# Nanobody substitutions against an Actinomycetes DNA ligase

The target is DNA ligase from an Actinomycetes bacterium, possibly a single domain of the enzyme.

Target sequence: MTEDKPAHEGEQLFTGLTFVLTGTLVDMTRADATALIEALGGKVSGSVSKKTSYVVAGAEAGSKLEKARQLGVAILTEDQFKELAKK

Starting nanobody, numbered sequentially along the chain: QVQLVESGGGLVQAGGSLRLSCAASGSISSIDLMGWYRQAPGKERELVAAIRLSRGITYYADSVKGRFTISRDNAKNTVYLQMNSLKPEDTAVYYCAAFDWSLFKFYWGQGTQVTVSS

Computed backbone of the complex, before any changes:
Amino acid sequence: MTEDKPAHEGEQLFTGLTFVLTGTLVDMTRADATALIEALGGKVSGSVSKKTSYVVAGAEAGSKLEKARQLGVAILTEDQFKELAKK
Amino acid sequence: QVQLVESGGGLVQAGGSLRLSCAASGSISSIDLMGWYRQAPGKERELVAAIRLSRGITYYADSVKGRFTISRDNAKNTVYLQMNSLKPEDTAVYYCAAFDWSLFKFYWGQGTQVTVSS
Repeated sequence: MTEDKPAHEGEQLFTGLTFVLTGTLVDMTRADATALIEALGGKVSGSVSKKTSYVVAGAEAGSKLEKARQLGVAILTEDQFKELAKK
Repeated sequence: QVQLVESGGGLVQAGGSLRLSCAASGSISSIDLMGWYRQAPGKERELVAAIRLSRGITYYADSVKGRFTISRDNAKNTVYLQMNSLKPEDTAVYYCAAFDWSLFKFYWGQGTQVTVSS
């Protein structure tokens, strides 16, 4: 075999974090944002709860954004999400 | 642009093994995150495994931990998925994916079918 040695499993950036996506993102589709979150060890949920780590709010975000405000869940813009993912 | 070419799918009996390959070519300088996703008929696509190419850090879905291993050959711009102890529920189309950090964009392969018979 010509491949590198097997890689080491490690803690990913979003391990243990749950995201909710709402509204329309400019730079990526919601499907691509979901795929990125998953590859970094996170999960995407369809509804906001007190256990939600972040809501990522795009254009025309609706009731999920208001629910996040009511529950005190952190809200990220798309740009803030991108900066978080680059760490 | 980035092109991803998968190979290695096929039909295998339960308990068997397959090894998938995904070779990346094109403008790959901003690609550091690659992985495998799968989609069975009537189900949503799900992550199987991901790897950070520069650090070699991996992540696996719970359903495949201990059975599947993602690895890389950076000289060939290729990632592999070794699939052991295959089960019928692993039957799906497997897609290679690569994330371009400068464009903030995923590239996807065409998919390769894996079928596990009982």

All structures, and all judgments of whether binding rises, falls or holds, come from computation rather than measurement.

## CDR2 against the target helix

The first variant is A50->L, in CDR2, where the alanine rests against target A39. The result is a large predicted loss, and the starting design remains the template. Leucine still contacts A39, but binder L33 and L47 both lose their hold on it, and binder I57 leaves target G10. New contacts elsewhere do not compensate. The larger side chain probably acts as a wedge where the two surfaces need to sit close.

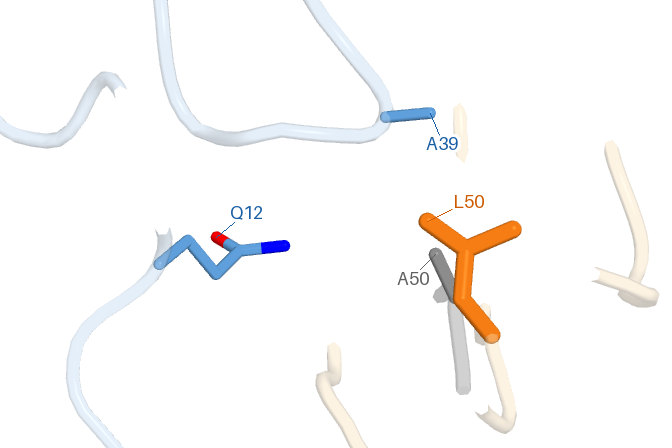
A50->L near target Q12 and A39, with the old side chain in gray, the new one in orange and target residues in blue. In every panel, a dashed line is a polar contact in that particular model; a bond that most other predictions lack is treated as absent in the text.

## The aromatic residues of CDR3

W101->F alters a CDR3 tryptophan that lies against target L36, A85 and K86. This variant is a better predicted binder and becomes the template. Phenylalanine itself touches less, mainly K86, but binder R52 now reaches target L40 and binder F104 reaches target A85. The smaller ring may let its neighbors settle closer.

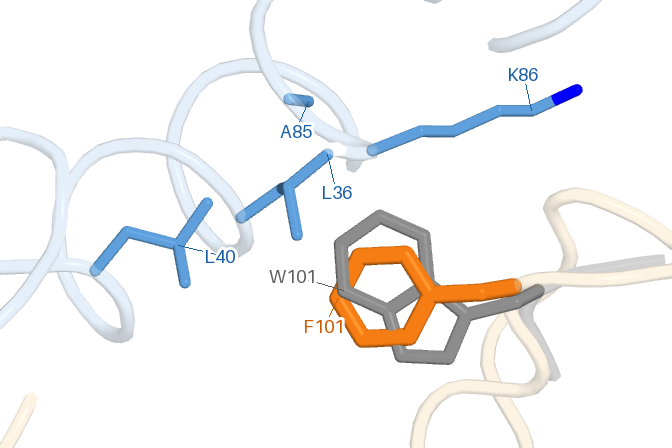
W101->F with target L36, L40, A85 and K86.

Next is F106->M, at a ring that covers target D32, A35 and L36. Predicted binding is essentially unchanged, so the template keeps F106. Methionine covers the same residues, while binder W108 gains a hydrogen bond to target D32 and binder R52 loses contact with target L40. A flexible hydrophobic chain seems able to stand in for the ring.

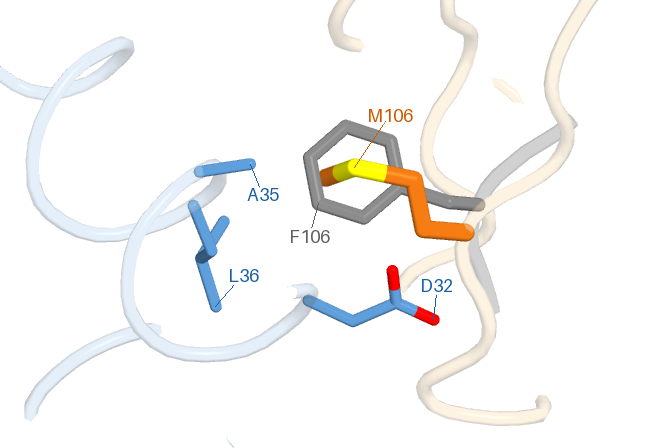
F106->M with target D32, A35 and L36.

Binder F104 sits among target M28, L36, K82, A85 and K86, and the substitution here is F104->W. It is expected to enhance affinity and is carried forward. Tryptophan contacts the same set, and binder R52 gains a hydrogen bond to the backbone of target K86. The broader ring plausibly covers more of this patch, whose lysines offer long nonpolar stems as well as charged tips.

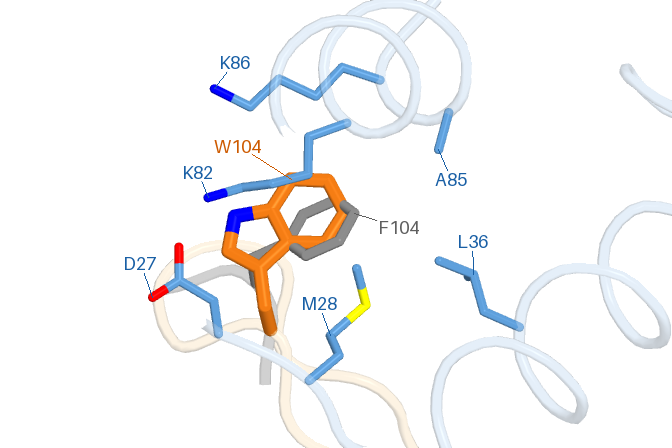
F104->W with target M28, L36, K82, A85 and K86.

In the W101->F/F104->W template, F101 only grazes target L36, A85 and K86. Replacing it with serine, F101->S, has a negative predicted effect, and the template is unchanged. Serine makes no lasting contact with the target, and the bond from binder R52 to the target K86 backbone disappears. Even a lightly engaged ring may fill space and support the side chains around it.

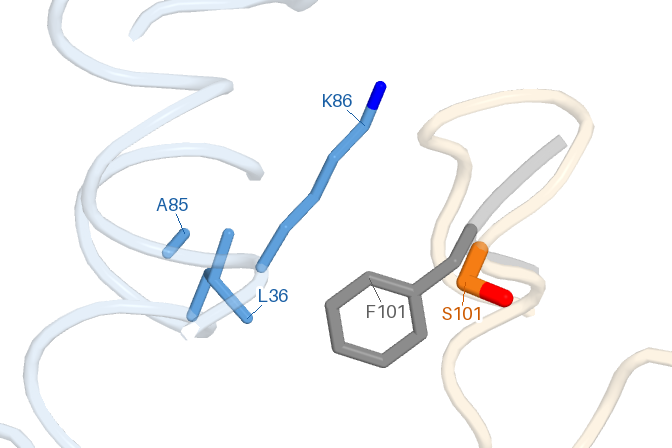
F101->S with target L36, A85 and K86.

W104->D puts a short acidic side chain in place of the ring that spans target M28, L36, K82, A85 and K86. The variant is a poorer predicted binder, so W104 stays. Aspartate forms salt bridges with K82 and K86 but gives up M28, L36 and A85, and binder R52 again loses its backbone bond. Charge pairs near solvent are apparently worth less here than buried nonpolar surface.

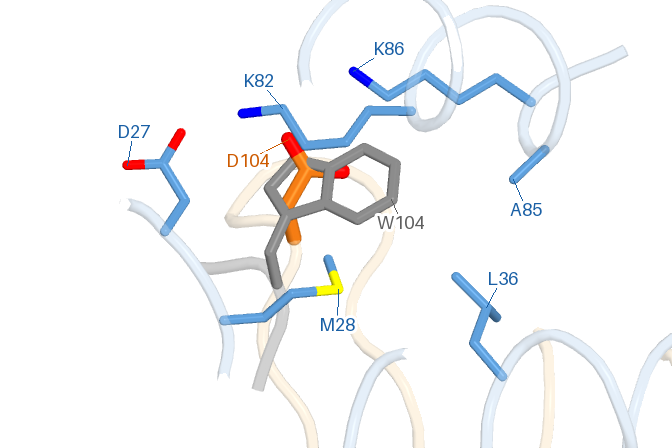
W104->D with target M28, L36, K82, A85 and K86.

F101->Y adds a hydroxyl to the ring that brushes target L36, A85 and K86. The substitution is predicted to be tolerated, with no advantage, and is not kept. Tyrosine hydrogen bonds to the backbone of A85 and leans on K86, while binder I57 loses contact with target G10. The new bond may only repay the cost of taking the hydroxyl out of water.

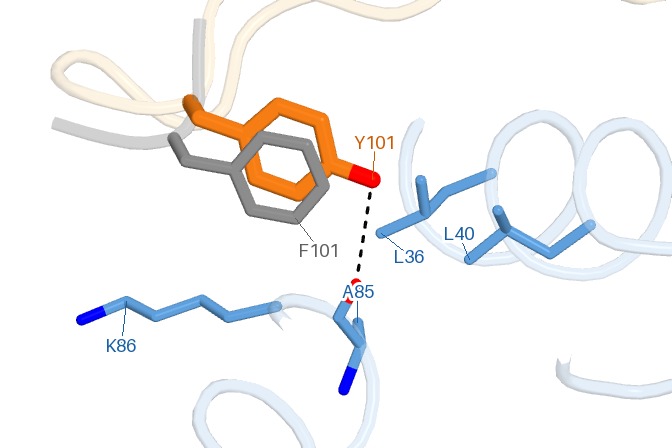
F101->Y with target L36, L40, A85 and K86.

Binder F99, also in CDR3, contacts target L36, and the next variant is F99->I. It is predicted to be damaging and is set aside. Isoleucine still touches L36, but the loop's other contacts shift. Binder W104 loses target L36 and A85, and binder F106 trades target A35 for M28. Although binder F101 and R52 pick up contacts, the pattern suggests that the flat ring at 99 helps position the rest of CDR3.

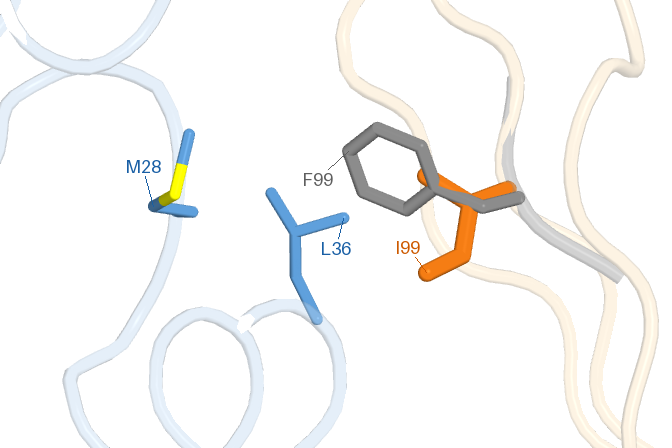
F99->I with target M28 and L36.

## CDR1 at the end of the target helix

L33->W enlarges a CDR1 side chain that rests on target A39 and L40. The predicted effect is neutral, and the template retains leucine. Tryptophan stays on A39 and hydrogen bonds to its backbone, but leaves L40. Binder R52 and T58 gain bonds to the target backbone, whereas framework Y37 and L47 lose target A35 and E38, respectively. These gains and losses appear to cancel.

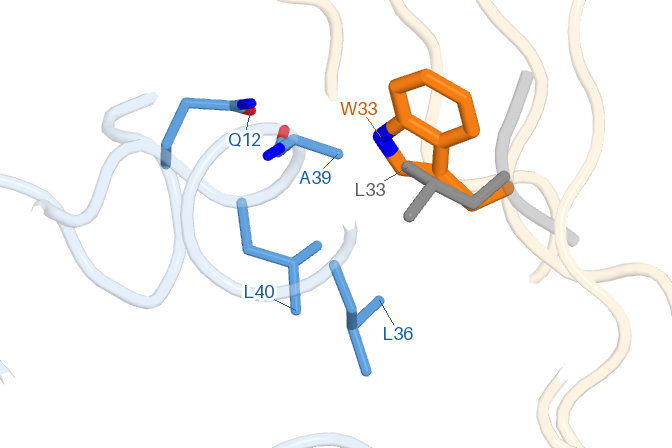
L33->W with target Q12, L36, A39 and L40.

L33->K places a positive charge at the same position, over target A39 and L40. This is expected to reduce affinity sharply, and L33 stays. Lysine keeps both contacts and hydrogen bonds to target Q12 and the A39 backbone. However, binder Y37 no longer packs against target A35, binder L47 leaves A39, and the backbone of binder I57 loses its bond to Q12. A likely cost is burying a charge with no acidic partner, which uncharged leucine and tryptophan both avoid.

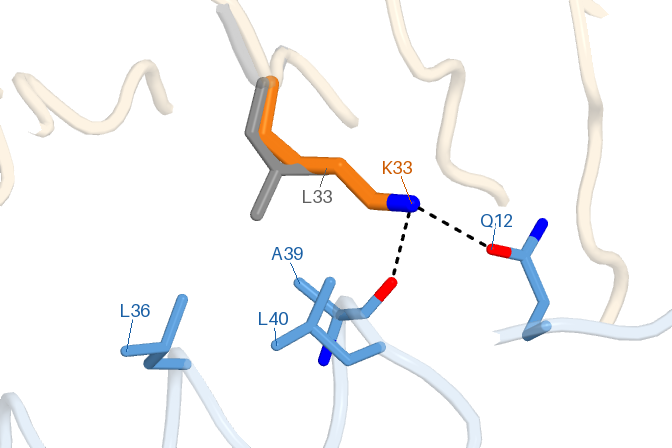
L33->K with target Q12, L36, A39 and L40.

## Along the CDR3 loop

F106->M is now made on the template containing W104, where F106 still covers target D32, A35 and L36. This time there is a predicted gain, and the template becomes W101->F/F104->W/F106->M. Methionine lies against D32 and A35, and its backbone hydrogen bonds to D32, while binder F101 settles onto target L36. The earlier methionine variant differs only at position 104, so the benefit seems to depend on that tryptophan. A flexible chain may fit better beside the larger ring.

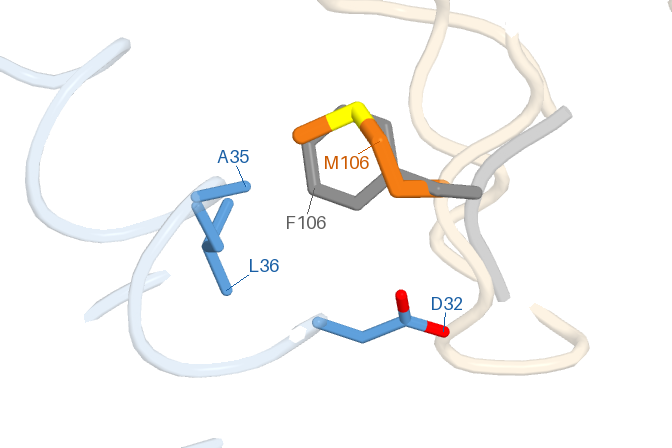
F106->M in the W104 background, with target D32, A35 and L36.

With M106 in place, F99->I again replaces the ring that touches target L36. The outcome is a predicted loss, and F99 is retained. Isoleucine keeps the L36 contact, and binder R55 and F101 gain contacts with target K86, but the backbone bond from binder M106 to target D32 is lost. In both backgrounds, the branched side chain seems to disturb how neighboring CDR3 residues meet the target.

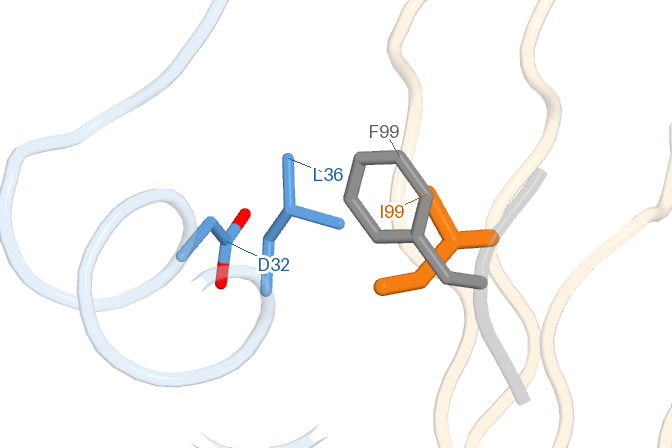
F99->I in the M106 background, with target D32 and L36.

L103->K changes a CDR3 residue that has only marginal contact with target D27. Affinity is expected to stay about the same, and the template is left as it is. Lysine is just as loosely associated with D27 and forms no salt bridge. The position is probably too exposed for its chemistry to matter much.

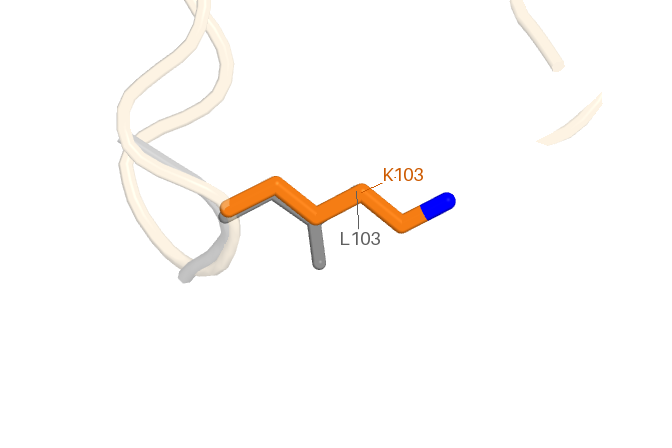
L103->K, with no target residue near enough to be drawn.

Binder K105 makes only glancing contact with target D32. The variant K105->H is neither a better nor a poorer predicted binder and is not carried forward. Histidine hydrogen bonds to D32, while binder I57 loses target G10. A polar contact at the rim of the interface competes with water and may therefore add little.

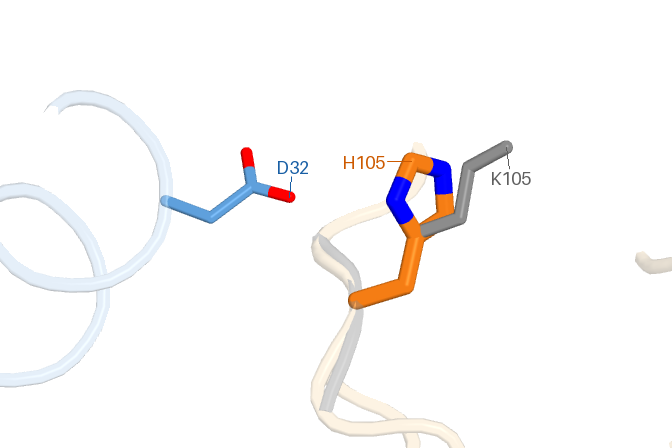
K105->H with target D32.

F101->Y is made on the current template, in which F101 rests against target L36. The predicted effect is again neutral, and phenylalanine stays. Tyrosine exchanges the L36 contact for contact with target K86 and a hydrogen bond to the target A85 backbone. The two similarly sized rings appear to be about equally suitable here.

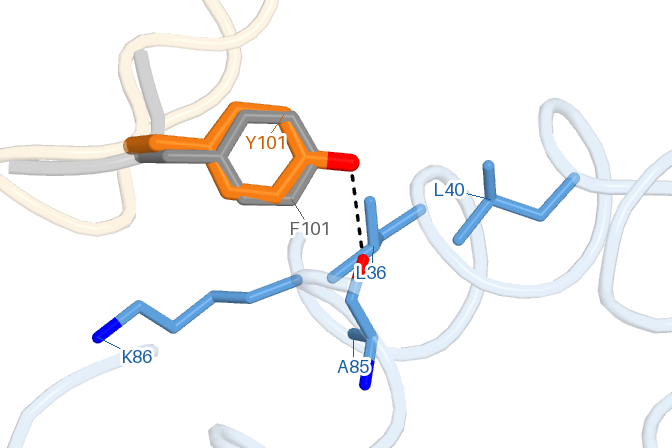
F101->Y in the M106 background, with target L36, L40, A85 and K86.

## CDR2 and the target's N-terminal loop

I57->L changes a CDR2 residue that lies along target G10, E11 and Q12 and hydrogen bonds to Q12 through its backbone. The swap is predicted to be tolerated without improving binding, so I57 remains. Leucine keeps the G10 contact and the backbone bond but no longer packs against E11 or Q12. That bond, available to either residue, may matter more than the exact branching of the side chain.

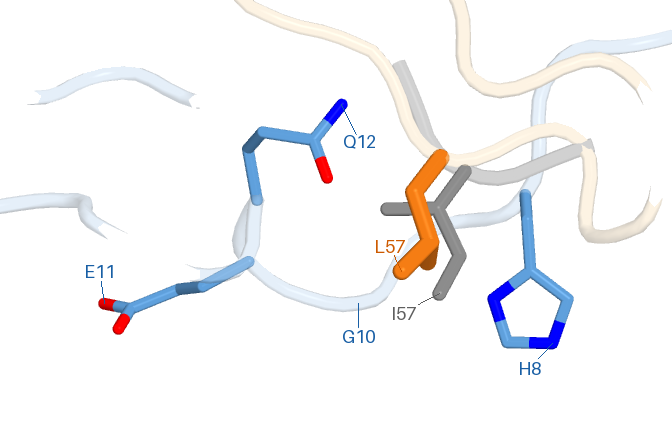
I57->L with target H8, G10, E11 and Q12.

## What the target favors

The best design overall is W101->F/F104->W/F106->M. It is a much better predicted binder than the starting nanobody, and its interface is modelled with confidence.

Final sequence: QVQLVESGGGLVQAGGSLRLSCAASGSISSIDLMGWYRQAPGKERELVAAIRLSRGITYYADSVKGRFTISRDNAKNTVYLQMNSLKPEDTAVYYCAAFDFSLWKMYWGQGTQVTVSS

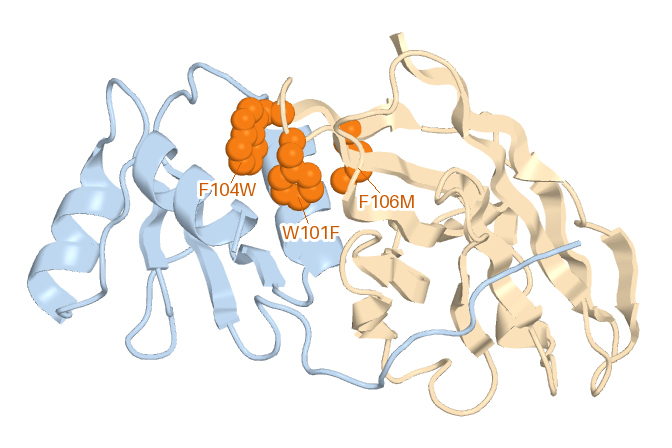
The whole final complex, with the target in pale blue, the binder in pale orange and the side chains that differ from the start as orange spheres.

The predictions favor close, largely nonpolar packing along the target helix that carries A35, L36 and A39. Binder L33, L47 and A50 surround target A39, with a small residue preferred at 50 and an uncharged hydrophobic one at 33. Framework Y37 and W108 rest on target A35, although neither was varied.

In CDR3, the predictions favor tryptophan at 104, spanning target M28, L36, K82, A85 and K86. Phenylalanine is preferred to isoleucine at 99, and a single ring, phenylalanine or tyrosine, suits 101. Once W104 is present, methionine is favored at 106, against target D32 and A35. Around this core, binder R52 bonds to the backbone of target A85 and K86, and binder I57 and Y59 contact target Q12. Positions 57, 103 and 105 each accept the one alternative tried, with no predicted benefit.

The predictions argue against bulk at 50, a positive charge at 33, loss of the ring at 99 or 101, and trading the tryptophan at 104 for salt bridges. They favor side chains that fit together over this hydrophobic surface, and give little reward for an extra polar contact alone.